Mutations in a nanobody directed at an actinomycete alpha/beta hydrolase

Target, an alpha/beta hydrolase family protein from Actinomycetes: MTTLFVHGADGYEDDQSMVAVLRGRDRVRMPAMPTDMRHAAWAMVVADHLVDDVTAVVGHSFGGSTLLRMAAEGMLGGRRVIALAAPDWGPDGWDVADYALPERVPDDVGARVALHHCLDDTEVPPEHLDLLASRLPGAAVTRHPSGGHQLEGPAIEAVADTLR

Starting nanobody: QVQLVESGGGLVQAGGSLRLSCAASGFPFSLGRMYWYRQAPGKEREWVAAISRYGRSTEYADSVKGRFTISRDNAKNTVYLQMNSLKPEDTAVYYCYVNFIDDYWGQGTQVTVSA

Modelled complex:
Amino acid sequence: MTTLFVHGADGYEDDQSMVAVLRGRDRVRMPAMPTDMRHAAWAMVVADHLVDDVTAVVGHSFGGSTLLRMAAEGMLGGRRVIALAAPDWGPDGWDVADYALPERVPDDVGARVALHHCLDDTEVPPEHLDLLASRLPGAAVTRHPSGGHQLEGPAIEAVADTLR
Amino acid sequence: QVQLVESGGGLVQAGGSLRLSCAASGFPFSLGRMYWYRQAPGKEREWVAAISRYGRSTEYADSVKGRFTISRDNAKNTVYLQMNSLKPEDTAVYYCYVNFIDDYWGQGTQVTVSA
Repeated sequence: MTTLFVHGADGYEDDQSMVAVLRGRDRVRMPAMPTDMRHAAWAMVVADHLVDDVTAVVGHSFGGSTLLRMAAEGMLGGRRVIALAAPDWGPDGWDVADYALPERVPDDVGARVALHHCLDDTEVPPEHLDLLASRLPGAAVTRHPSGGHQLEGPAIEAVADTLR
Repeated sequence: QVQLVESGGGLVQAGGSLRLSCAASGFPFSLGRMYWYRQAPGKEREWVAAISRYGRSTEYADSVKGRFTISRDNAKNTVYLQMNSLKPEDTAVYYCYVNFIDDYWGQGTQVTVSA
């Protein structure tokens, strides 16, 4: 059983501490994502790493956006999807079509999704969580009191506990 | 809509200094790796410098290493290029660039270095 971790934009180094916490609970693989931020480019790297032992995918920030769009496109199979501090890219969020989710993602997809966001996040305002949740009926939604954009402290520990 | 607007170009004597600024809007600036490019008359546009989203990592073309410094201020949505010890061969239009989903270029700012 392996968790695939998709780091945020330009975030391979910045997300190492998160991955270290998750590695306390599960085998975690984090490929380096391309500098090309188009969805097709990031999705291709993720897809190349979706081998049979990968049962869960975790994405931070832009990595979460990549995974949520892939889930909506049916590219992740029955894997658990965990999005950490992910933006909404629809018109009321950051408004970029390449990463926008449909108004309603199918319920069976949403049922495999968990969304996590810290209320003190200054990079992606926590209002984005509400926008994503509205598109993903059935998703588990967790609002952490603190931890910032990197989910430092109890937030990332709580995420790690869900990987067992 | 993504906009990149350069300023700070001008005419300067060899050995002098200039500081270029690029004001960015229309995208989440702190998610973008930022670049400076330049294009001399009759030549192809060439990469000059790059800076990571939080400024922890910088890279430079060999021709400018040690003389130019790229920096950014995420609170002001601005990337800078400090150019010291300027040479006539640094004469070019300087462009701010980001690849955020698509390629976005500023209009450019002219730097002219006289002998």

The target site lay almost entirely in loops. It included acidic residues (Asp10, Glu13, Asp14, Asp36, Glu123), nonpolar and aromatic ones (Met37, Trp89, Trp94, Val96 and the helical Tyr99), and polar ones such as Thr35, His149 and Gln150. Every structure and outcome here was predicted, and none was measured. Numbering runs sequentially along each chain, without an antibody scheme. Each mutant was made from, and compared with, the best nanobody so far, called the working design.

1. Y35V, in CDR1, scored below the starting design and was dropped. Neither nanobody could be placed reliably on the target, so no contacts explained the difference.

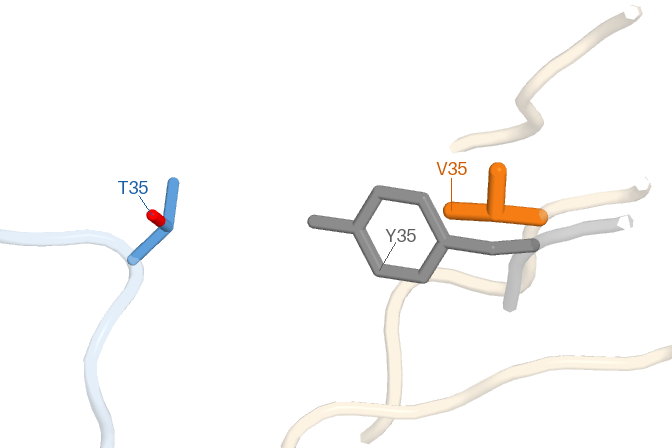
Y35V near target Thr35, with the old side chain gray, the new one orange and target residues blue. Here and below, any dashes link polar atoms that lie close in one sampled model; the text follows the consensus of the predictions, so the two can differ.

2. With S57R, in CDR2, computed binding went up, and the mutation was kept. The nanobody now had a defined placement, with Arg57 lying against target Glu13 and forming a salt bridge to Asp14. A long, positive side chain probably suited this acidic loop better than a short, neutral serine.

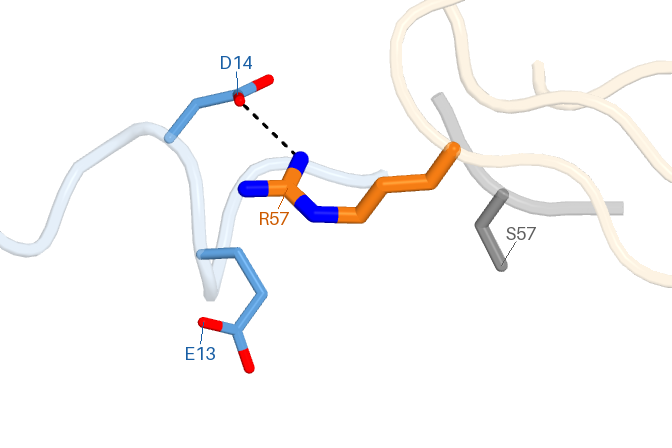
S57R with target Glu13 and Asp14.

3. S30Y/Y54S came out far behind in the prediction. Binder Ser30 had hydrogen-bonded to target Glu123, while Tyr54 had rested against target Asp14 and Glu123. The mutant could not be positioned reliably. Crowding at position 30 or loss of the ring at 54 could have been responsible.

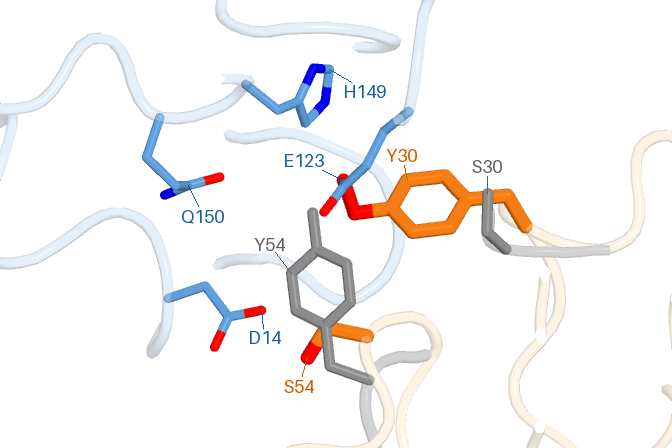
S30Y/Y54S with target Asp14, Glu123, His149 and Gln150.

4. The CDR3 mutant I101T was predicted to bind more tightly and became the working design. Ile101 had contacted target Val96 and Tyr99, whereas threonine met Asp98 and Tyr99. Binder Asn99 gained contact with target Asp36 and a hydrogen bond to the Met37 backbone, although binder Arg53 lost its salt bridge to Asp14. The smaller, more polar residue may have let CDR3 settle more favorably.

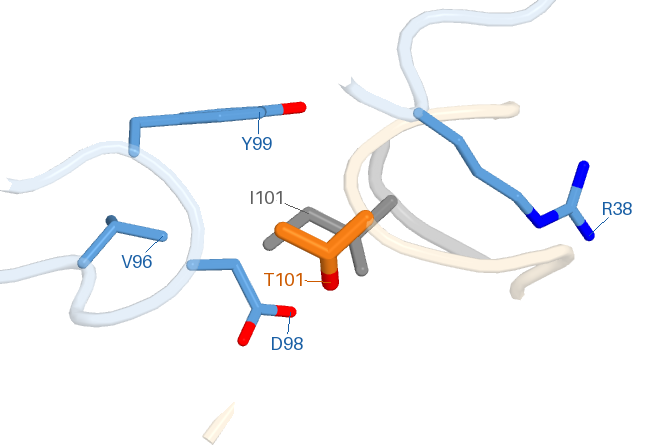
I101T with target Arg38, Val96, Asp98 and Tyr99.

5. N99Q left computed binding essentially unchanged and was not retained. Glutamine, longer by a methylene group, kept this CDR3 position against target Asp36 but lost the hydrogen bond to the Met37 backbone. Binder Arg53 regained its salt bridge to target Asp14, perhaps offsetting the loss.

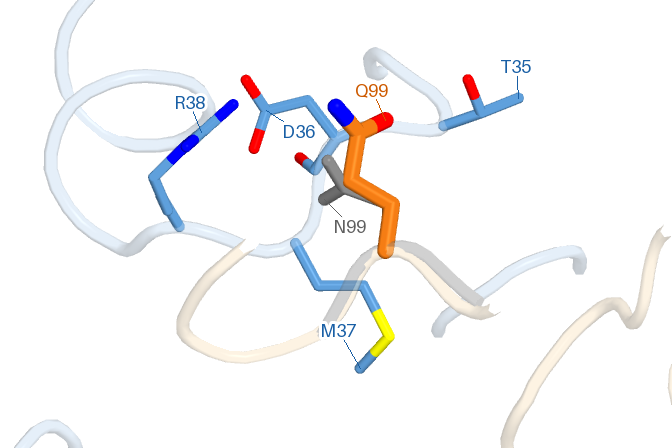
N99Q with target Thr35, Asp36, Met37 and Arg38.

6. Computed binding went down with S52K. Ser52, in CDR2, had only grazed target Asp10, and lysine formed salt bridges to both Asp10 and Glu13. However, binder Arg56 lost its salt bridge to target Asp14, and Arg57 its hydrogen bond to the Asp10 backbone. Extra charge in an already basic loop apparently cost its neighbors more than it contributed.

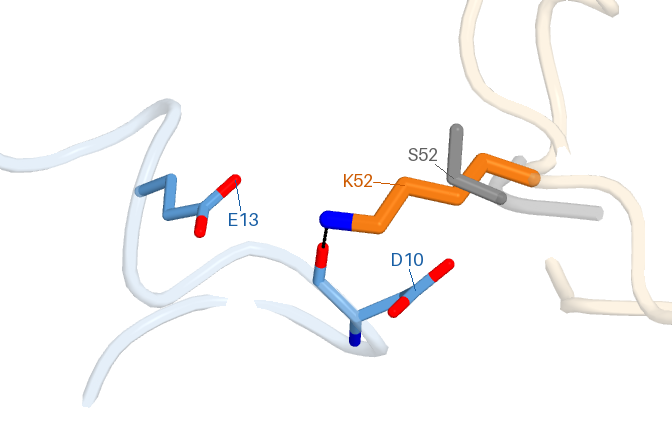
S52K with target Asp10 and Glu13.

7. R33L/R57Q scored far below the working design. Arg33, in CDR1, had paired with target Asp10, while Arg57 had engaged the target's Asp10 backbone, Glu13 and Asp14. With both charges removed, no dependable complex emerged. Lost attraction to the acidic loop was a likely cause, though the share of each mutation was unknown.

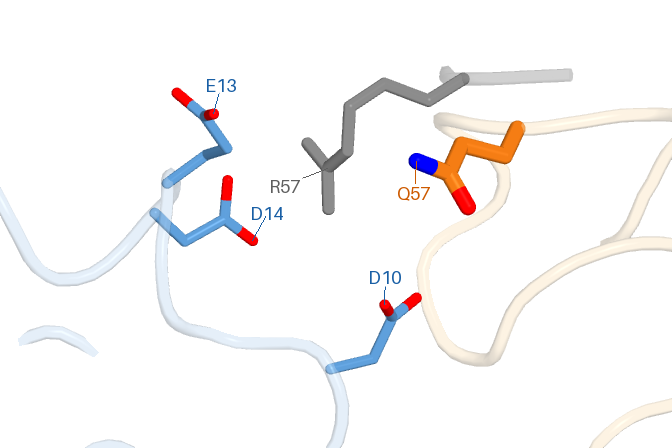
R57Q with target Asp10, Glu13 and Asp14.

8. R53S was predicted to bind far more weakly. Arg53, in CDR2, had hydrogen-bonded to the backbone of target Ala9 and lain against Asp10, which it also bonded through its own backbone. The serine mutant had no reliable placement, suggesting that this position needed reach, positive charge or both.

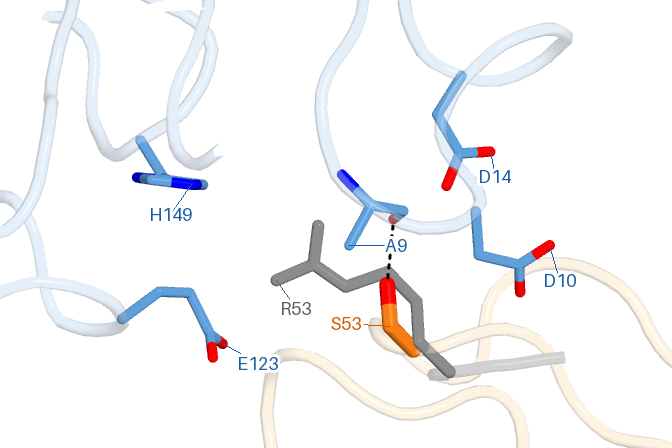
R53S with target Ala9, Asp10, Asp14, Glu123 and His149.

9. G32L/N99Q came out far ahead in the prediction, and both mutations were carried forward. Gly32, in CDR1, had scarcely reached target Asp10; leucine instead lay against Met37, a good nonpolar match. Binder residue 99 exchanged its Asp36 and Met37 contacts for a hydrogen bond to target Thr35. Elsewhere, binder Leu31 gained target Glu123 and His149, and Arg53 bridged to Asp14. Binder Pro28, Tyr54 and Arg57 let go of target Trp89, Glu123 and the Asp10 backbone, respectively. Because N99Q alone had been neutral, the gain probably came from Leu32, by itself or in concert with Gln99.

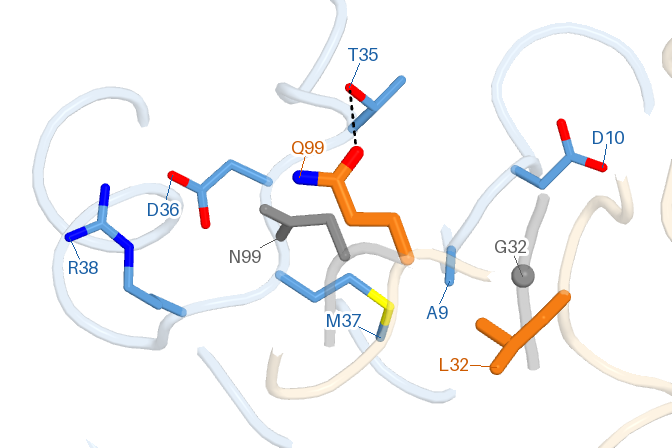
G32L/N99Q with target Asp10, Thr35, Asp36 and Met37.

10. P28I lowered computed binding sharply. Isoleucine touched target Trp94 as proline had, and binder Gln99 gained contact with Asp36. But binder Leu31 parted from target Glu123 and His149, and Arg53 lost a salt bridge to target Asp15. Proline restricts the backbone and may have held CDR1 in a useful shape.

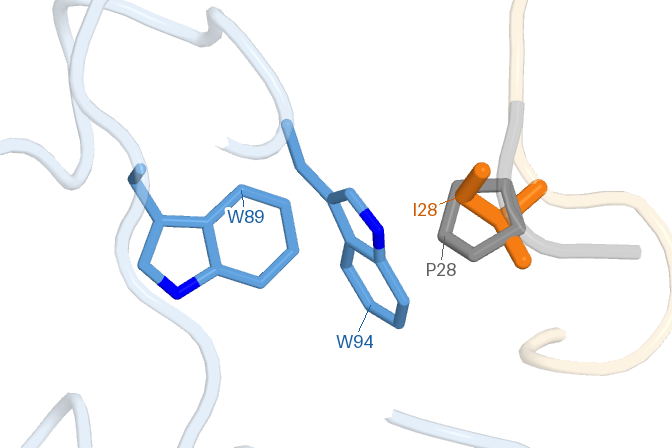
P28I with target Trp89 and Trp94.

11. R33H/R53W/Y54I fell far behind in the prediction. It replaced the binder arginines that had formed salt bridges to target Asp10, Asp14 and Asp15, along with a tyrosine that had contacted Asp14 and hydrogen-bonded to Gln150. The mutant's placement was uncertain. Lost charge and altered shape were plausible causes, but no single mutation could be blamed.

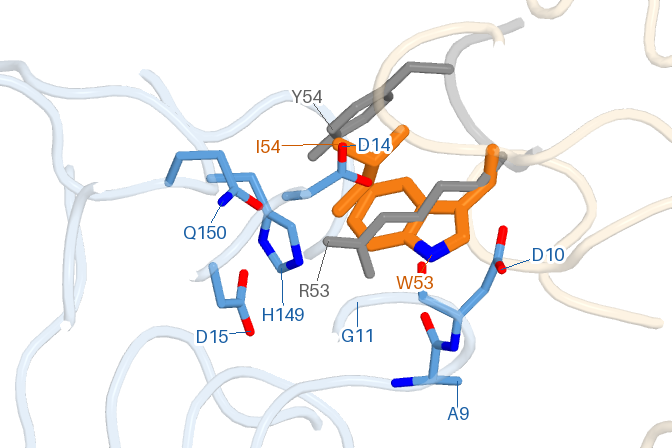
R53W/Y54I, laid onto the working design's pose, with target Asp10, Asp14, Asp15 and Gln150.

12. L31I/R33K/Y54T was predicted to bind more weakly. Ile31 kept target Trp94 but not Glu123 or His149, Lys33 touched Asp10 without the salt bridge, and Thr54 gave up Asp14 and Gln150. Binder Arg53 also lost its bonds to target Ala9 and Asp15. New contacts, such as binder Pro28 with target Trp89, apparently did not compensate.

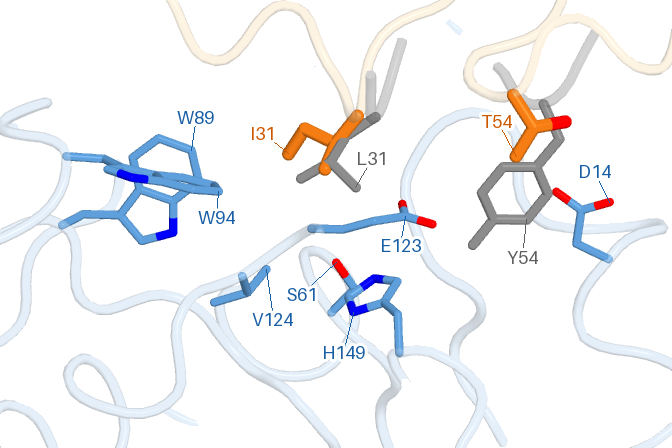
L31I/Y54T with target Asp14, Trp94, Glu123 and His149.

13. With P28I/L31F, computed binding went down steeply. Both positions still met target Trp94, but Phe31 contacted Ala9 and Val124 in place of Glu123 and His149. Binder Arg53 switched from target Asp14 and Asp15 to Glu123, which now hydrogen-bonded to binder Tyr54 instead of Ser30. Since P28I alone had been very costly, the effect of phenylalanine remained unclear.

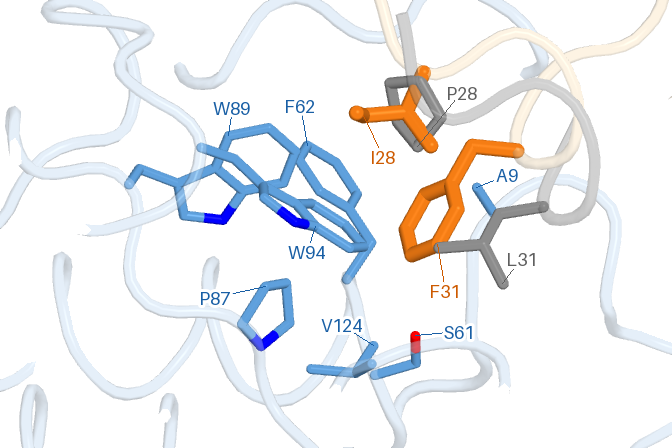
P28I/L31F with target Ala9, Trp89, Trp94 and Val124.

14. L31Y/R33H/T101A scored far below the working design and gave no trustworthy complex. Leu31 had lain against target Trp94, Glu123 and His149, Arg33 had paired with Asp10, and Thr101 had touched target Val96 and Tyr99. Added bulk, lost charge and reduced contact could each have contributed.

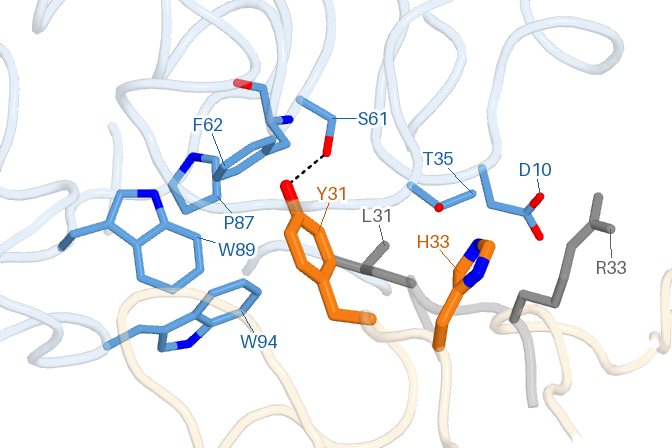
L31Y/R33H with target Asp10, Thr35, Trp89 and Trp94.

15. R53K/Y54F/F100Y was predicted to bind more tightly and was kept. Lys53 preserved the hydrogen bonds to target Ala9 and Asp10 and lay against Asp10 and Asp14, without arginine's salt bridges or its bond to Gln150. Phe54 stayed against target Asp14 and Gln150 but lost tyrosine's hydrogen bond. Tyr100, in CDR3, retained target Met37 and Trp89 but not Tyr99. These contacts did not explain the gain, and no mutation could be credited separately.

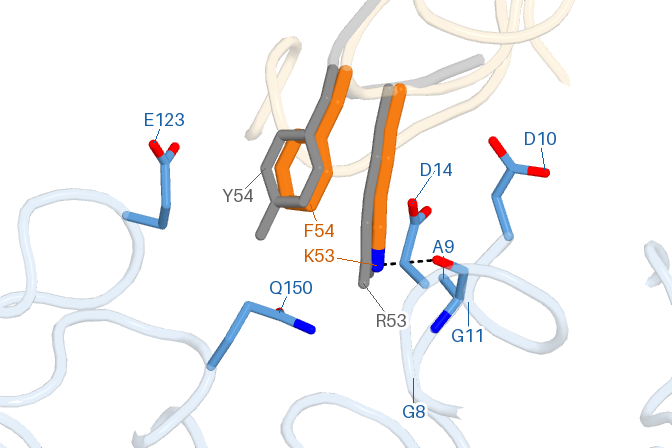
R53K/Y54F with target Ala9, Asp10, Asp14 and Gln150.

The best design overall carried G32L/R53K/Y54F/S57R/N99Q/F100Y/I101T. It came out far ahead of the start in the prediction, with a confidently modelled interface.

Final nanobody: QVQLVESGGGLVQAGGSLRLSCAASGFPFSLLRMYWYRQAPGKEREWVAAISKFGRRTEYADSVKGRFTISRDNAKNTVYLQMNSLKPEDTAVYYCYVQYTDDYWGQGTQVTVSA

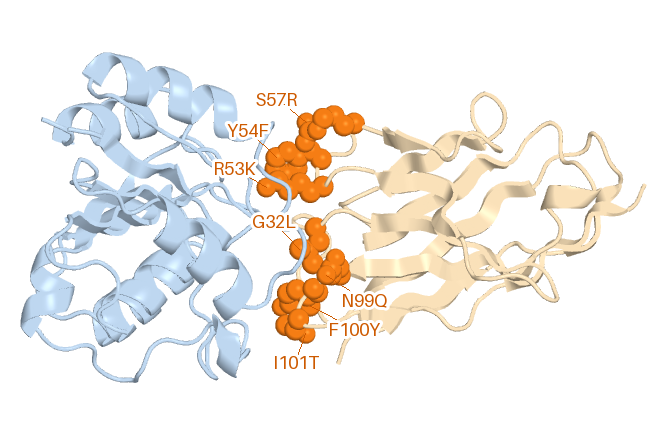
The final complex, with the target pale blue, the binder pale orange and side chains that differ from the start as orange spheres.

The predictions favored long, positive side chains facing the target's acidic Asp10, Glu13 and Asp14: arginine at binder positions 33 and 57, and lysine or arginine at 53, with an aromatic ring at 54. Against the target's nonpolar surface, they favored binder Pro28 and Leu31 on Trp94, Leu32 on Met37, and an aromatic residue at 100 on Met37 and Trp89. Polar binder residues completed the interface, with Ser30 bonding to target Glu123, Gln99 bonding to Thr35, and Thr101 lying beside target Val96 and Tyr99.

The predictions disfavored lysine at binder position 52 despite its new salt bridges, serine at 53, isoleucine at 28 and, for reasons unknown, valine at 35. Replacing Ser30, Leu31 or Arg33, or removing the ring at 54, also accompanied weaker computed binding, although those changes were tried only in combination with others.